User: The target is a chorismate mutase from Andreprevotia: MSEAAVSTEHPLAPLRSQIDEIDAQLLQLLARRFVLTDEVGHYKAQQGLPPVDAEREAAQMVRIAERATALQVDPQLAQQWFRLVIDRVVQRHREIADQQHPVA

The starting design is a 90-residue minibinder: SAAEIARLRKAVLAKAEKVIARFERLAKRHPEQAEDLNGYIKALRKQYKAVEKAKGKKEIIRGMFYVNYAANRIQTLEEQAAAEEGEEGQ

Where do they meet?

Model: The binder's second and third helices lie against a mostly helical target surface, where nonpolar Ala58, Met61 and Val62 sit among charged Glu55, Glu57, Glu66, Arg83 and Asp87. All structures and outcomes here are computed predictions, untested by experiment.

User: What happens with the binder mutations Y40R and Y66I?

Model: Tyr40 in helix 2 grazes the target's Glu57 and Arg83, and Tyr66 in helix 3 rests on its Ala58. This candidate scores far below the start. It has no reliable pose, so contacts cannot explain why.

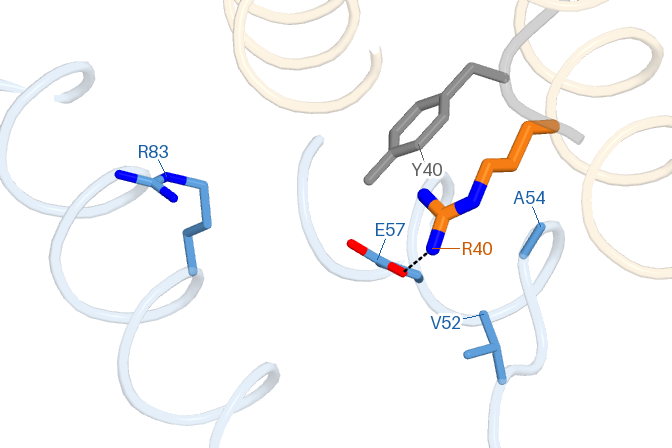
Y40R near target Val52, Ala54, Glu57 and Arg83, with the old side chain gray, the new one orange and target residues blue. Each close-up shows one of several predicted models, with close polar atoms joined by dashes; a bond that most other predictions lack is treated as absent in the text.

User: And A43Q?

Model: Ala43 in helix 2 only brushes target Ala58. Computed binding goes up, making this the running best. Gln43 lies against target Glu55 and Ala58, so its extra length probably fills a gap.

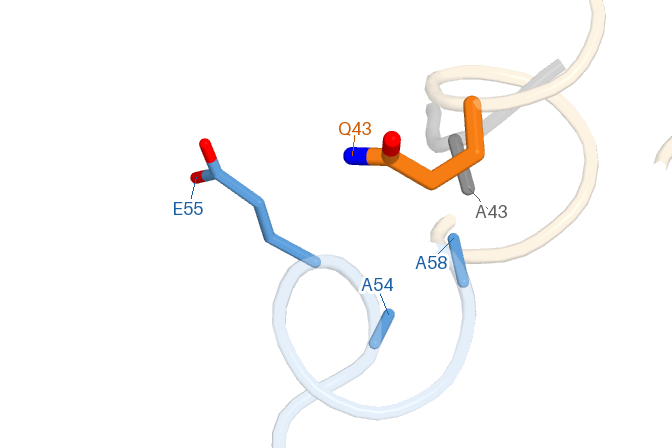
A43Q beside target Ala54, Glu55 and Ala58.

User: What about F65D with Y69F?

Model: Both sit in helix 3. Phe65 contacts target Ala65, Glu66 and Pro75, with a backbone hydrogen bond to Gln79. Tyr69 hydrogen-bonds to target Glu57 and Arg83 and leans on Met61, Gln79 and Arg83. The candidate is predicted to bind far worse, with no dependable placement. Charging a packing position or removing the hydroxyl could each be responsible.

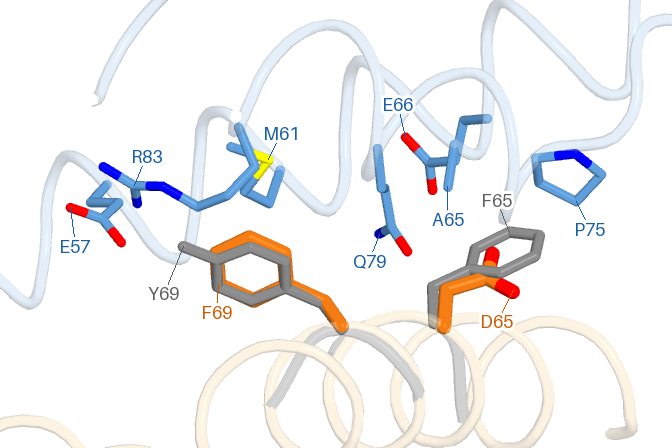
F65D and Y69F, overlaid on the earlier pose, near target Glu57, Met61, Pro75 and Arg83.

User: Y40S with R62N?

Model: Tyr40 now hydrogen-bonds to target Glu57. Arg62 in helix 3 lies along target Val62 and Glu66, forming a salt bridge with the latter. The pair is expected to hurt. Ser40 makes no lasting contact, Asn62 keeps only Val62, and binder Tyr69 loses its bond to Glu57. The shorter side chains probably cannot reach their polar partners.

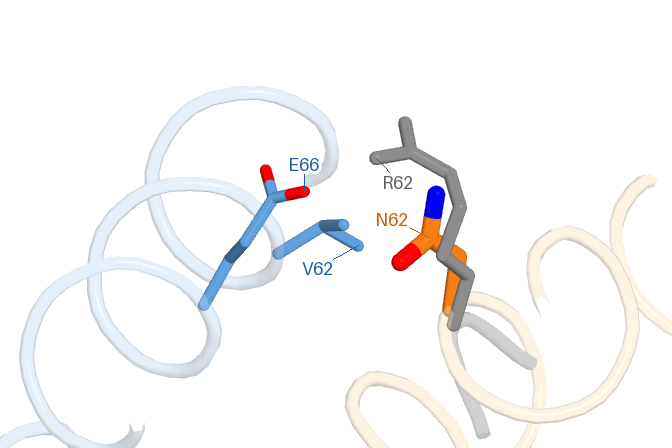
R62N beside target Val62 and Glu66.

User: How does R73V fare?

Model: Arg73 in helix 3 forms a salt bridge with target Asp87 but presses against the target's like-charged Arg83. Computed binding is about level, so Arg73 stays. Val73 touches only Arg83; losing an attraction and a repulsion together may cancel out.

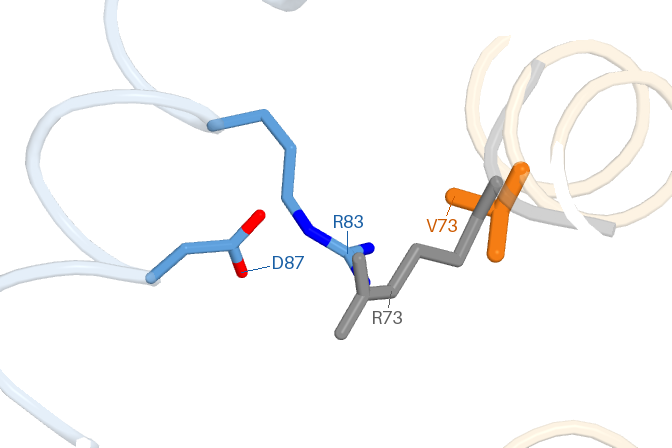
R73V beside target Arg83 and Asp87.

User: And Q43V?

Model: Gln43 sits against target Glu55 and Ala58. The candidate scores about the same, and Gln43 remains. Valine keeps both contacts and adds target Ala54, suggesting that packing matters more here than the amide.

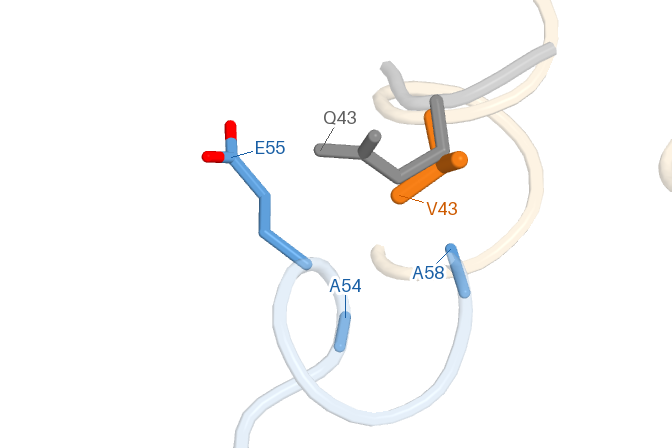
Q43V beside target Ala54, Glu55 and Ala58.

User: What about R62K with Y66F?

Model: Arg62 touches target Val62 and pairs with Glu66, while Tyr66 covers target Ala58. Computed binding goes down sharply. No trustworthy pose emerges, leaving it unclear why such conservative mutations cost so much.

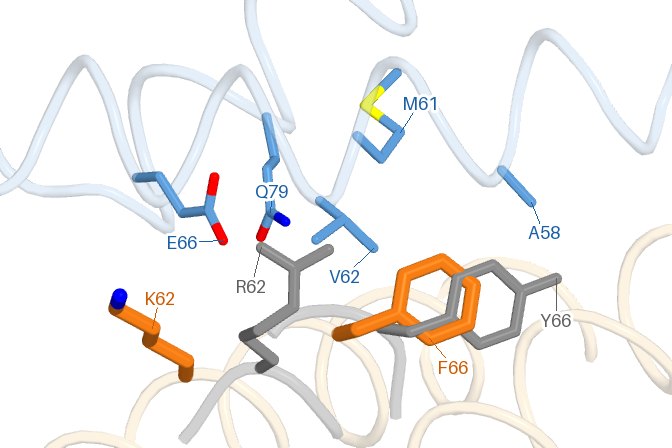
R62K and Y66F near target Ala58, Val62 and Glu66.

User: Y69L alone?

Model: Tyr69 bonds to target Glu57 and Arg83 while lying against Met61 and Gln79. This mutation is expected to hurt badly. The binder cannot be placed with confidence, perhaps because leucine offers neither a flat ring nor a polar group.

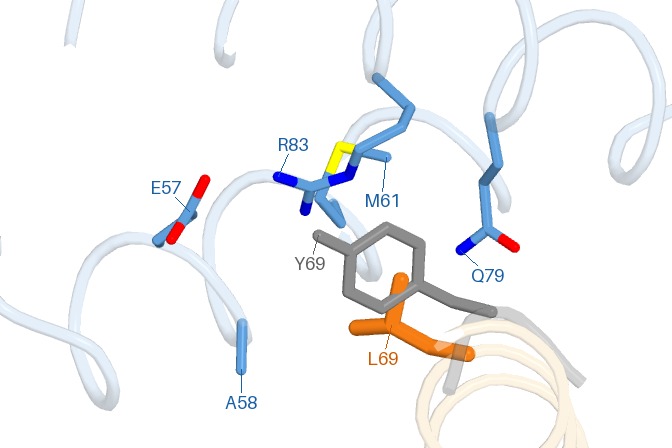
Y69L among target Glu57, Met61, Gln79 and Arg83.

User: Y66F with Y69A?

Model: Tyr66 meets target Ala58, and Tyr69 spans target Glu57, Met61, Gln79 and Arg83. The candidate scores far below the running best. Its pose is uncertain; alanine plausibly leaves a hollow, though the mutations' effects cannot be separated.

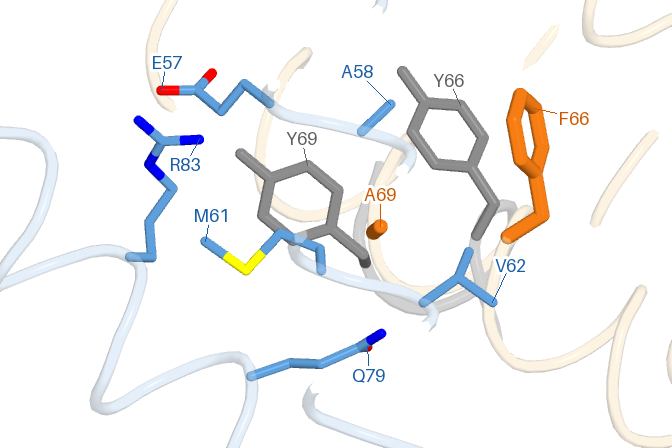
Y66F and Y69A near target Glu57, Ala58, Met61 and Arg83.

User: Y69H with R73Y?

Model: Tyr69 hydrogen-bonds to target Glu57 and Arg83, and Arg73 pairs with target Asp87 beside Arg83. The candidate is predicted to bind better and becomes the running best. His69 nestles against target Met61 and Arg83, while Tyr73 contacts Arg83 and Asp87, hydrogen-bonding to the latter. Elsewhere, binder Asp36 gains contact with target Val52 and a salt bridge to Arg94, and binder Tyr40 reaches target Ala54. Relieving repulsion while keeping a ring at position 69 may contribute, but neither mutation can be credited alone.

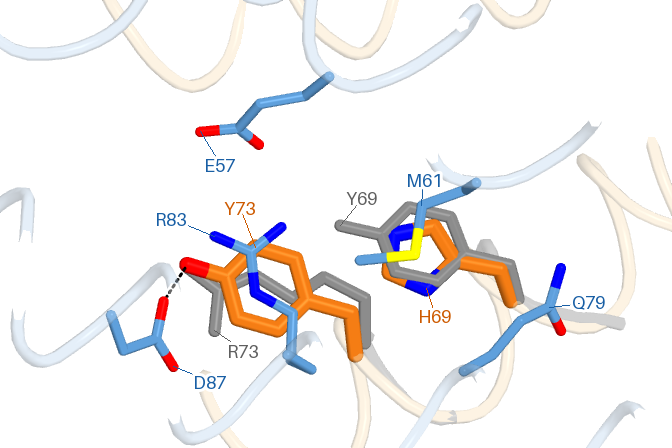
Y69H and R73Y near target Met61, Arg83 and Asp87.

User: What does Q47F do?

Model: Gln47 in helix 2 has no consistent target contact. The mutation is expected to help and is carried forward. Phe47 settles on target Val62, probably covering more nonpolar surface.

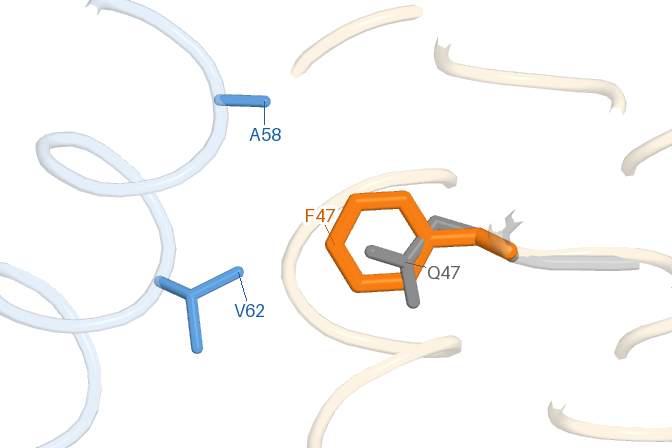
Q47F beside target Ala58 and Val62.

User: And D36V?

Model: Asp36 in helix 2 touches target Val52, in a loop, and pairs with Arg94. Computed binding goes down. Val36 holds neither partner, and binder Tyr40 trades target Ala54 and Glu57 for a hydrogen bond to Arg83. The missing charge is a likely cause.

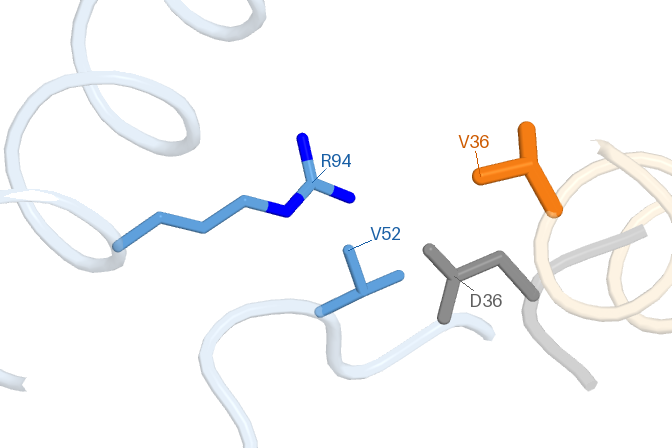
D36V near target Val52 and Arg94.

User: How about D36Y?

Model: Asp36 again starts against target Val52 and Arg94. This candidate scores below the running best. Tyr36 keeps Val52 but lacks the salt bridge, and binder Tyr40 switches partners in the same way. Packing alone apparently cannot replace the carboxylate.

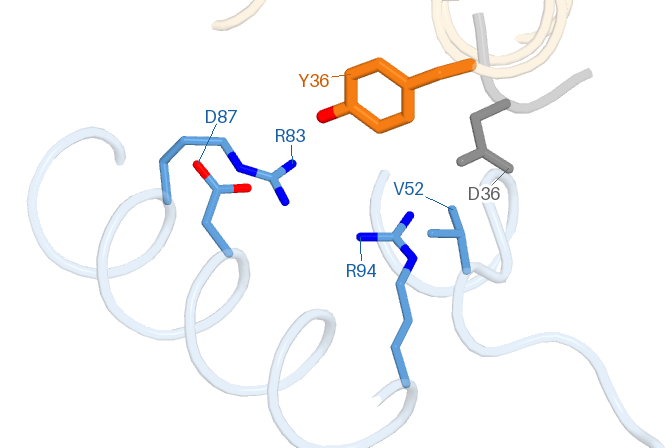
D36Y near target Val52, Arg83, Asp87 and Arg94.

User: R62Q?

Model: Arg62 rests on target Val62 and forms a salt bridge with Glu66. Predicted binding is essentially unchanged, so Arg62 is kept. Gln62 retains Val62 and hydrogen-bonds to Glu66, suggesting that a neutral partner can suffice.

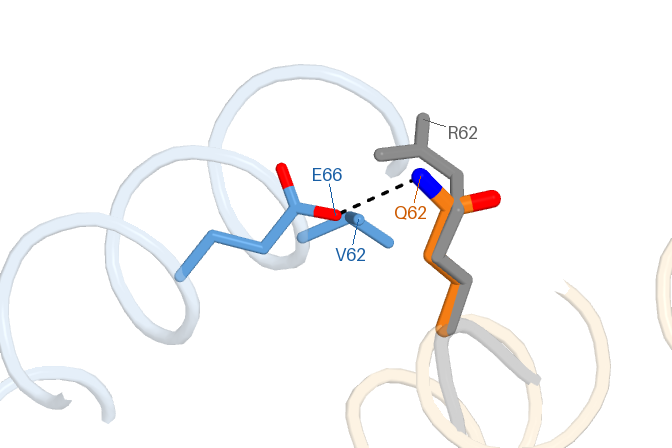
R62Q beside target Val62 and Glu66.

User: What about Y73K?

Model: Tyr73 lies against target Arg83 and hydrogen-bonds to Asp87. The candidate is predicted to bind far worse. Yet Lys73 forms a salt bridge with Asp87, binder His69 gains hydrogen bonds to target Glu57 and Arg83, and binder Asn72 touches Arg83. Losing the ring's packing and placing a positive charge near Arg83 may outweigh those gains.

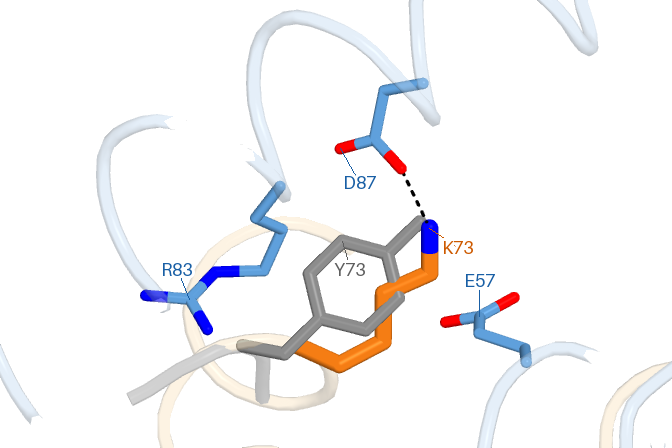
Y73K near target Glu57, Arg83 and Asp87.

User: And D36N with Y66F?

Model: Asp36 engages target Val52 and Arg94, and Tyr66 sits on target Ala58. Together the mutations are expected to hurt. Asn36 keeps Val52 without the salt bridge, and Phe66 still meets Ala58. Binder Tyr73 loses target Asp87, while binder Tyr40 gains a hydrogen bond to target Arg83. This fits a need for charge at position 36, though Y66F may contribute.

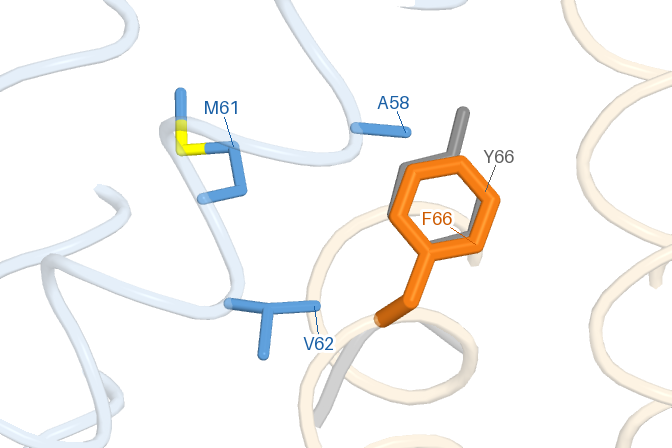
Y66F beside target Ala58, Met61 and Val62.

User: Which design is best overall?

Model: The one carrying A43Q, Q47F, Y69H and R73Y, which scores far above the start and has a confidently predicted interface: SAAEIARLRKAVLAKAEKVIARFERLAKRHPEQAEDLNGYIKQLRKFYKAVEKAKGKKEIIRGMFYVNHAANYIQTLEEQAAAEEGEEGQ

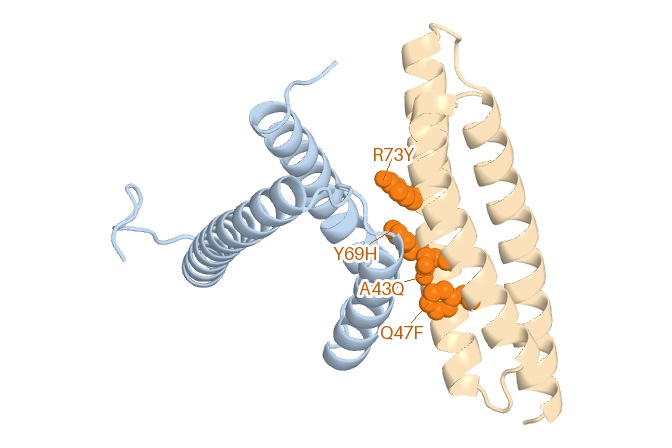
The final complex, with the target pale blue, the binder pale orange and side chains that differ from the start as orange spheres.

User: So what does this target want from a binder?

Model: The predictions favor covering its nonpolar patches: binder Phe47 on target Val62, Tyr66 on target Ala58, Phe65 on target Ala65 and Pro75, and glutamine or valine rather than alanine at binder position 43.

Around these, they favor partners for the target's charges: Asp36 for Arg94, Tyr40 for Glu57, Lys46 for Glu55, and a long polar residue at position 62, arginine or glutamine, for Glu66. Against target Arg83 they favor polar rings, with binder His69 and Tyr73 the best pairing tried.

They disfavor removing the binder's negative charge at 36, leucine at 69 and lysine at 73. Every candidate altering binder Tyr40, Phe65 or Tyr66 also scores lower, but each carries a second mutation, so those residues' individual importance remains uncertain.